An isoleucine on an exposed strand of the target, a DUF3168 domain-containing protein from the Terrabacteria group, offers a binder both a backbone to hydrogen bond with and a greasy side chain to cover. The starting design, a 71-residue minibinder, pairs its fourth strand with this target strand and lays its helix over the neighboring hydrophobic surface. All structures and effects on binding described here come from computational prediction, not from laboratory measurement.

Target sequence: VYPYIVVGETNVTNKETTTSMFEDVGVTLHVYSQARNRDEVAQIIQFLGHVLNTEFEIEHYSFIKSRIDTQEVITDSDQYTKHGIIRLIFKYRHNTLQRSVTNGAE

Starting binder sequence: SRERFTTTFVRNGRRYRIDIVAEVDDGRVRIRARLRNLDSGEERHVIADGSAENYFIYVKIAHAAAEALAQ

Modelled complex:
């Protein structure tokens, strides 16, 4: 059933400071279309970049920023399927209220 | 376990509905989102599969991707 989107592999990269944990979440999305040309895939990729390149509230995390890492459109080997690929990076700070080490306040 | 989410909205004068089914089994989450244009009956789909550690991220991304299919 065309068009459709597959959310591909998610990569999580953690950075930890003394008091904070940051995560970069990389998400790859795949768009498939069998329209006559690449316009449908390109339009969907554009909308994905617009909608996803914005603040997402995720429980237990503070949003920092998002960015588009790469975009690509190809035609499948069957010469009919158009395949769009967009990768986004979301940066978050984990809302760990307090480290357990500091939980000993008197 | 299995959760379902439904959202309706209006965009460009058109009514849309997103139905999301998220299933968690053996440390994996599988998500299917369906965007339906309620005026035309056209449907578009988003599929996500990954680690259940990222459950909320996948649900939010699948929902946003379904919204992007609404034009």
């Amino acid at each position: 059933v065309y068009p459709y989107i597959v959310v591909g592999e998610t990569n999580v990269t953690n950075k930890e400071t003394t008091t904070s944990m940051f995560e970069d979440v990389g998400v790859t999305l795949h768009v498939y279309s069998q329209a006559r040309n690449r316009d449908e895939v390109a339009q969907i990729i554009q909308f994905l970049g617009h909608v996803l390149n914005t603040e997402f509230e995720i429980e237990h995390y503070s949003f920092i920023k998002s960015r588009i890492d790469t975009q690509e459109v190809i035609t499948d080997s069957d010469q009919y399927t158009k395949h769009g690929i967009i990768r986004l990076i979301f940066k978050y700070r984990h809302n760990t209220l307090q480290r357990s080490v500091t939980n000993g306040a008197e | 376990s299995r959760e379902r989410f439904t959202t309706t909205f209006v965009r460009n004068g058109r009514r849309y509905r997103i139905d999301i089914v998220a299933e968690v089994d053996d440390g994996r989450v599988r998500i299917r989102a369906r965007l339906r244009n309620l005026d035309s009956g056209e449907e578009r789909h988003v599929i996500a599969d990954g680690s259940a550690e990222n459950y909320f991220i996948y649900v939010k991304i699948a929902h946003a991707a379904a919204e992007a299919l609404a034009q």

Each step makes mutations in the template, the best binder so far, and compares the result with it.

## Step 1: Arg44Lys, Ile57Val, Ala68Asp

With Arg44Lys, Ile57Val and Ala68Asp, the binder is predicted to hold the target far less firmly, and the model cannot place it reliably. In the template, Ala68 of the helix nestles against the target's Phe47, Leu48 and Val51. Burying aspartate there would strip water from a charge without giving it a partner. That is the likeliest culprit, although the two milder mutations also alter contact residues.

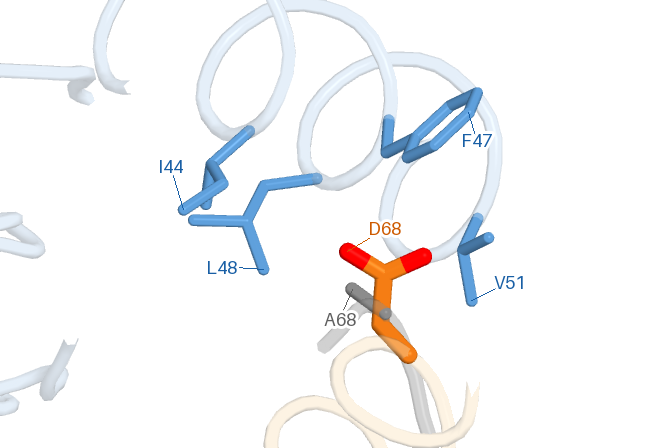
Ala68Asp, with the old side chain in gray, the new one in orange, and target residues Ile44, Phe47, Leu48 and Val51 in blue. Here and below, any dashes link polar atoms that lie close in one sampled model; the text counts only contacts that most of the models share.

## Step 2: Ala48Asp, Phe56Leu, Tyr58Thr

The complex bearing Ala48Asp, Phe56Leu and Tyr58Thr is expected to be much looser than with the template. No dependable arrangement emerges. The binder's Ala48, on the pairing strand, and Tyr58, on the helix, both originally touch the target's Val7. Adding a charge and removing a ring could each spoil that nonpolar contact.

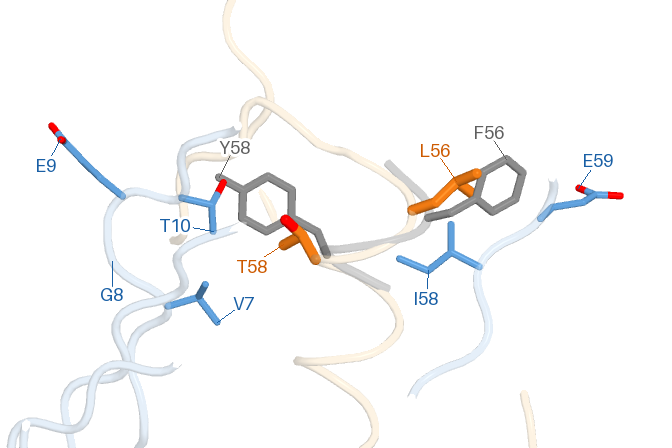
Tyr58Thr and Phe56Leu, with target residues Val7 to Thr10, Ile58 and Glu59.

## Step 3: Lys60Phe, Gln71Leu

Here the binder carries Lys60Phe and Gln71Leu, and it roughly matches the template in predicted binding. Helix position 60 trades a hydrogen bond to the backbone of the target's Glu57 for packing against its Leu52 and Phe56. The binder's last residue loses its hydrogen bond to target Gln43 and its contact with Phe47. Gains and losses may cancel, and the template stays.

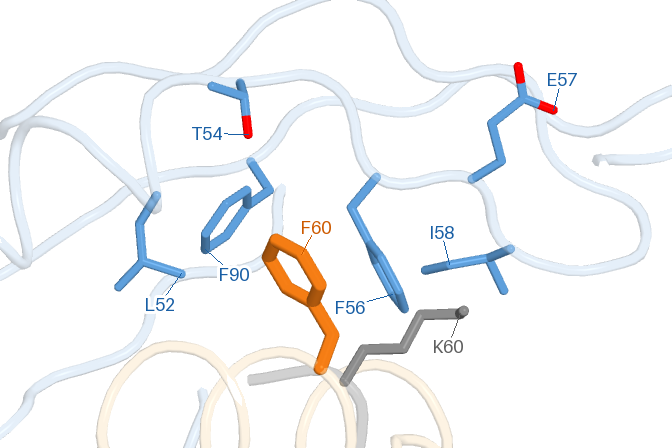
Lys60Phe, with target residues including Leu52, Phe56 and Glu57.

## Step 4: His45Ile, Val46Ile, Ile61Trp

With His45Ile, Val46Ile and Ile61Trp, the modelled grip is far weaker, and the binder's placement becomes uncertain. The template's His45 and Val46 lie along the target's Ile5, while its Ile61 points from the helix at target Val7 and Val27. Tryptophan may be too bulky for that space, but the strand mutations could share the blame.

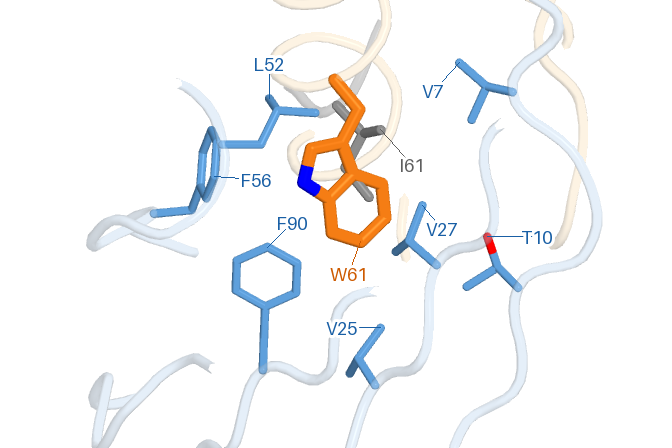
Ile61Trp, with target residues including Val7, Val27, Leu52 and Phe90.

## Step 5: Phe56Leu, Ile57Lys

The complex with Phe56Leu and Ile57Lys is predicted to be looser than with the template. Binder position 56 makes no consistent contact before or after. Next along the helix, Ile57 touches the target's Val25 and Ile58, whereas lysine keeps only the latter. A charged tip probably suits this hydrophobic patch poorly.

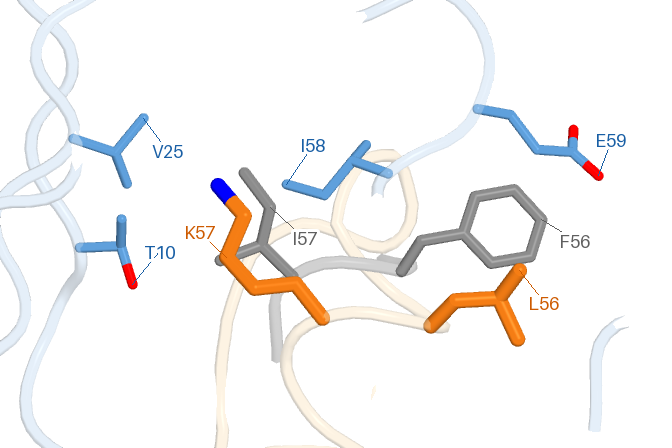
Ile57Lys and Phe56Leu, with target residues Thr10, Val25, Ile58 and Glu59.

## Step 6: Tyr58Phe, Ile61Glu

This binder, carrying Tyr58Phe and Ile61Glu, falls far short of the template in computed binding and has no trustworthy bound structure. Phenylalanine lacks the hydroxyl available for bonding to the target's Thr10. The greater cost is probably glutamate, which brings a charge to where isoleucine meets target Val7 and Val27.

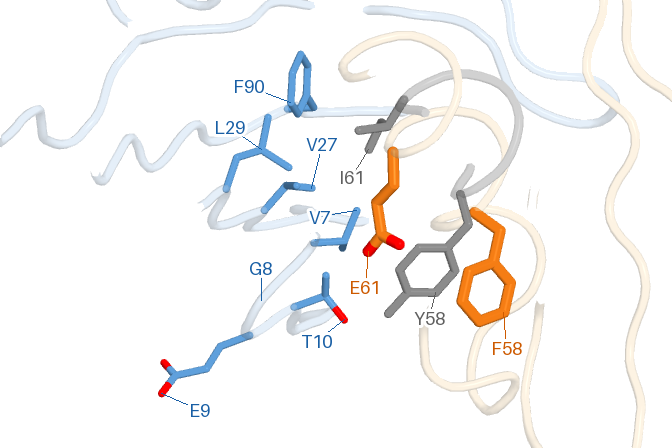
Ile61Glu and Tyr58Phe, with target residues including Val7, Thr10, Val27 and Leu29.

## Step 7: Phe56Tyr, Tyr58Met

With Phe56Tyr and Tyr58Met, the binder is expected to hold the target about as firmly, so neither mutation is kept. Binder position 56 still finds no regular partner. Methionine rests against the target's Thr10 but gives up tyrosine's hydrogen bond to it and the contact with target Val7. New packing between binder Ile57 and target Tyr92 may compensate.

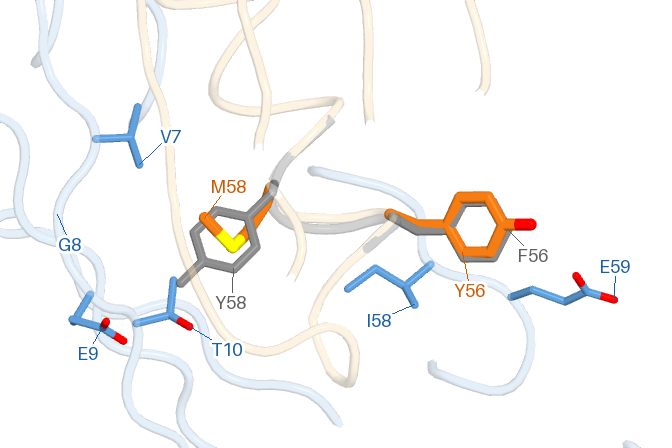
Tyr58Met and Phe56Tyr, with target residues Val7 to Thr10, Ile58 and Glu59.

## Step 8: Ile47Lys, Ala65Arg, Ala68Glu

The complex bearing Ile47Lys, Ala65Arg and Ala68Glu is computed to be far looser, with no convincing docked arrangement. The template's Ile47 bonds to the target through its backbone, which lysine could also do. The helix alanines, however, face the target's Ile5 and its patch around Phe47 and Leu48, where long charged side chains plausibly find neither room nor water.

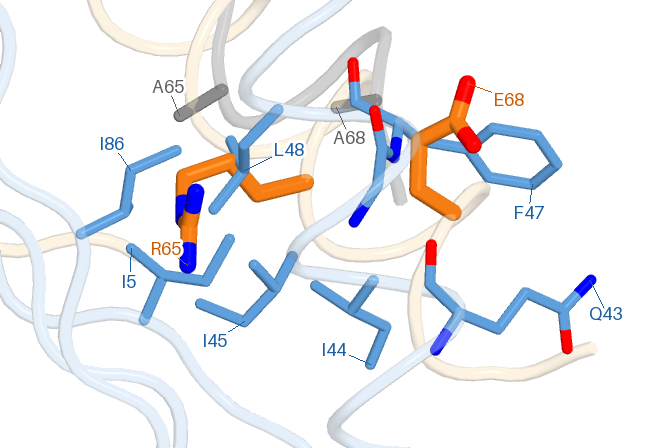
Ala65Arg and Ala68Glu, overlaid on the template's pose, with target residues including Ile5, Ile44, Phe47 and Leu48.

## Step 9: Asn54His, Ile57Leu

Here the binder carries Asn54His and Ile57Leu, and it is predicted to outperform the template by a wide margin. In the loop before the helix, Asn54 only grazes the target's Thr10 and Val12, whereas histidine both packs against Thr10 and hydrogen bonds to it. Leucine keeps the contact with target Ile58, loses Val25, and generally suits a helix better than isoleucine does. Either mutation could drive the gain, and both enter the template.

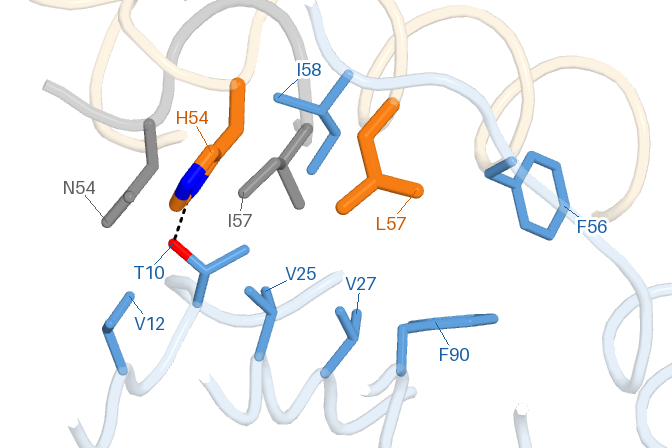
Ile57Leu and Asn54His, with target residues including Thr10, Val12, Val25 and Ile58.

## Step 10: Arg28Phe, Asp49Ala, Leu69Gln

With Arg28Phe, Asp49Ala and Leu69Gln, the modelled hold is much less firm. Removing Arg28 from the binder's third strand breaks a salt bridge with target Glu9, while binder position 49 remains marginal. Near the helix end, polar glutamine keeps contact with target Ile5 but loses Pro3. Binder His54 also lets go of target Thr10, so several losses probably add up.

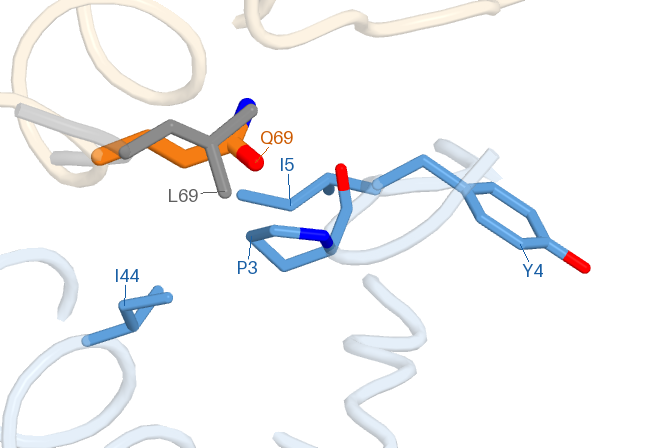
Leu69Gln, with target residues Pro3, Tyr4, Ile5 and Ile44.

## Step 11: Ile47Tyr, Ala48Gly, Leu69Met

The complex with Ile47Tyr, Ala48Gly and Leu69Met is predicted to be tighter, and this binder becomes the template. Tyrosine preserves the backbone bonds to the target's Ile5 and Val7 and adds packing against its Tyr4. Flexible methionine also reaches that ring, while retaining target Pro3 and Ile5. Covering the ring may outweigh glycine's fainter contact with target Val7. Elsewhere, binder His54 and Leu57 pick up target Val25 and Phe90, respectively.

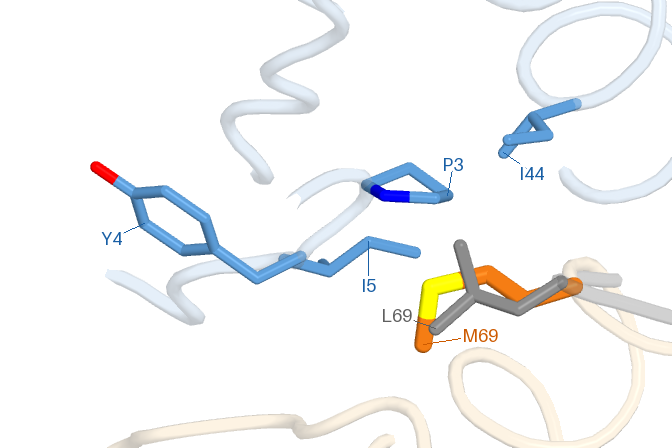
Leu69Met, with target residues Pro3, Tyr4, Ile5 and Ile44.

## Step 12: Glu43Val, Ser51Pro, Glu67Met

Carrying Glu43Val, Ser51Pro and Glu67Met, the binder is about level with the template in computed binding and is not retained. On the pairing strand, valine just brushes the target's Val1, and proline gains contact with its Glu9. On the helix, methionine leans on target Phe47 as glutamate does. These contacts may be too peripheral to matter much.

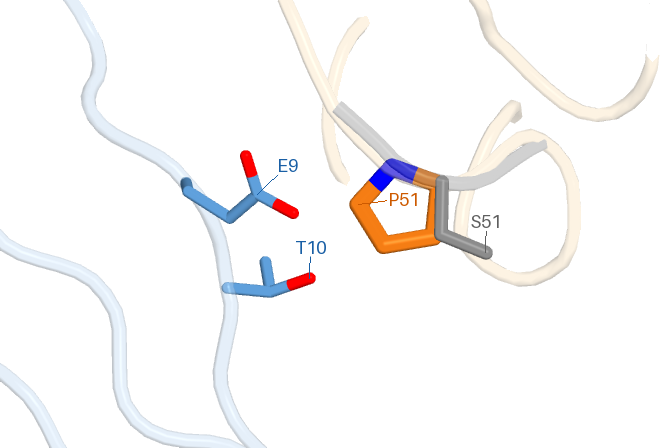
Ser51Pro, with target residues Glu9 and Thr10.

## Step 13: His45Gln, Leu57Arg

With His45Gln and Leu57Arg, the binder is expected to hold the target far less firmly. Glutamine maintains the backbone bond to target Ile5. Arginine forms a salt bridge with the target's Glu23 but abandons its Phe56 and Phe90. The links from binder Arg28 to target Glu9 and binder Ile61 to target Phe90 also vanish. A new ion pair apparently cannot repay the disruption.

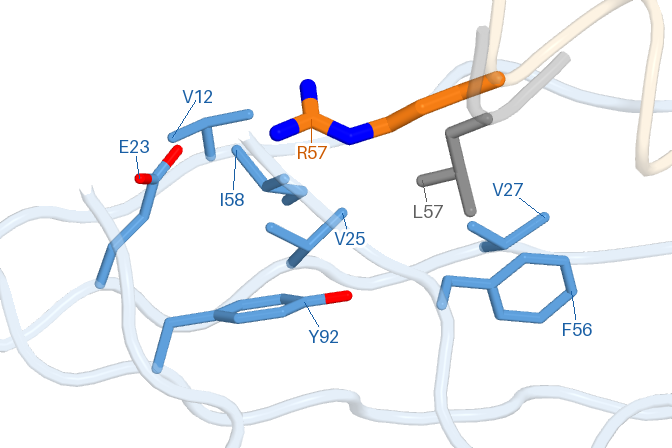
Leu57Arg, with target residues including Glu23, Val25, Phe56 and Ile58.

## Step 14: Gly50Ala, Lys60Arg, Ala64Leu

The complex bearing Gly50Ala, Lys60Arg and Ala64Leu is modelled as tighter, and all three join the template. On the helix, leucine extends alanine's contact with the target's Leu52 to its Phe56, plausibly filling spare hydrophobic space. Arginine stays against that ring but lacks lysine's bond to the backbone of target Glu57. On the strand, the new alanine packs against target Glu9, which glycine only skims.

Binder Ser51 also gains a backbone hydrogen bond to that glutamate, and binder Arg44 a salt bridge with target Glu40, while binder His54 shifts from target Thr10 to Ile58. No single mutation can take the credit.

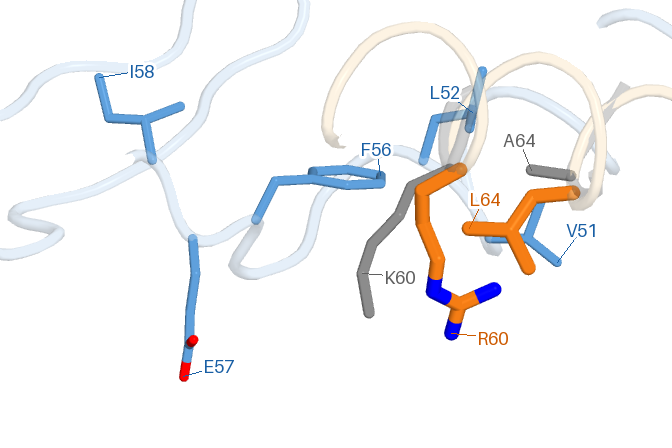
Ala64Leu and Lys60Arg, with target residues including Leu52, Phe56 and Glu57.

## Step 15: Asp49Arg, Tyr58Met, Leu64Phe

Here the binder carries Asp49Arg, Tyr58Met and Leu64Phe, and it is predicted to underperform the template. Arginine, like aspartate, hardly engages the target, and phenylalanine adds contact with target Val51. Methionine, however, loses tyrosine's hydrogen bonds to the backbone of target Val7 and Gly8, and the newly gained strand contacts with target Glu9 and Glu40 disappear. Since Tyr58Met is tolerated in step 7, the cost may depend on this template or come from the other mutations.

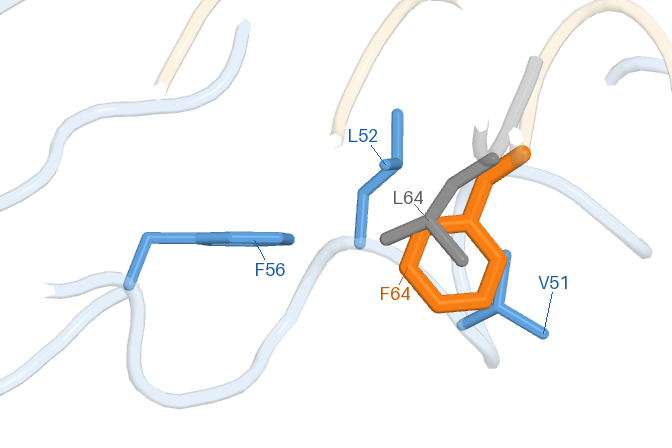
Leu64Phe, with target residues Val51, Leu52 and Phe56.

## Step 16: Ser51Asn, Tyr58Gln, Met69Leu

With Ser51Asn, Tyr58Gln and Met69Leu, the computed hold is far weaker. Binder position 51 loses its backbone bond to target Glu9. Glutamine still bonds to the target's Gly8 but no longer engages its Val7, and leucine touches target Pro3 in place of Ile44. Leucine serves at this position in earlier templates, so the other two mutations are the stronger suspects.

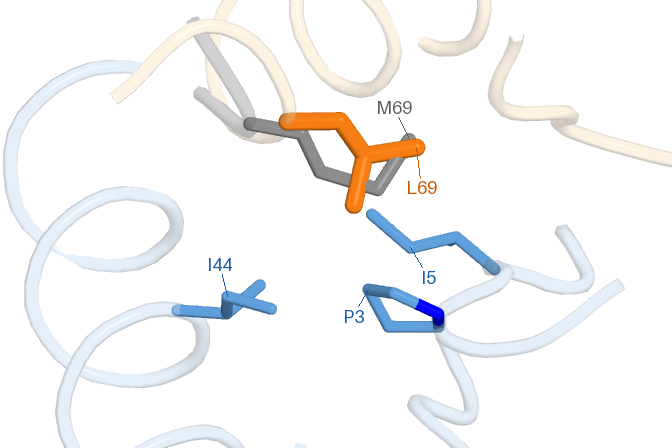
Met69Leu, with target residues Pro3, Ile5 and Ile44.

## What the target asks of a binder

The best design is the template from step 14, predicted to bind far better than the start. It combines Ile47Tyr, Ala48Gly, Gly50Ala, Asn54His, Ile57Leu, Lys60Arg, Ala64Leu and Leu69Met.

Final binder sequence: SRERFTTTFVRNGRRYRIDIVAEVDDGRVRIRARLRNLDSGEERHVYGDASAEHYFLYVRIAHLAAEAMAQ

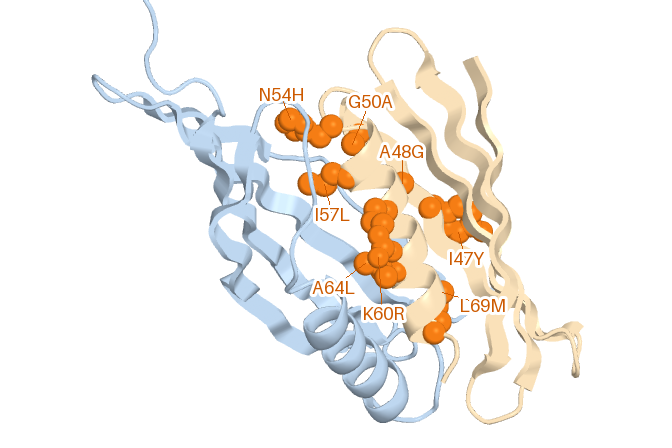
The whole final complex, with the target in pale blue, the binder in pale orange and the mutated side chains as orange spheres.

The predictions favor a binder strand whose positions 45 and 47 pair with the backbone of the target's Ile5 and Val7, with tyrosine at 47 also covering target Tyr4. Along the binder helix, they favor aliphatic side chains at 57, 61 and 64 for the surface around the target's Leu52 and Phe56, alanines at 65 and 68, and methionine at 69 against target Ile5. Tyrosine at binder position 58 supplies both packing and hydrogen bonds, as does histidine at 54. Binder arginines at 28 and 44 complement the target's Glu9 and Glu40.

The main thing to avoid is charge on the helix's hydrophobic face: every variant with a charged residue at binder position 57, 61, 65 or 68 is predicted to bind less well. Tryptophan at 61, smaller polar residues at 58 and glutamine at 69 also look risky, although each is tested only alongside other mutations.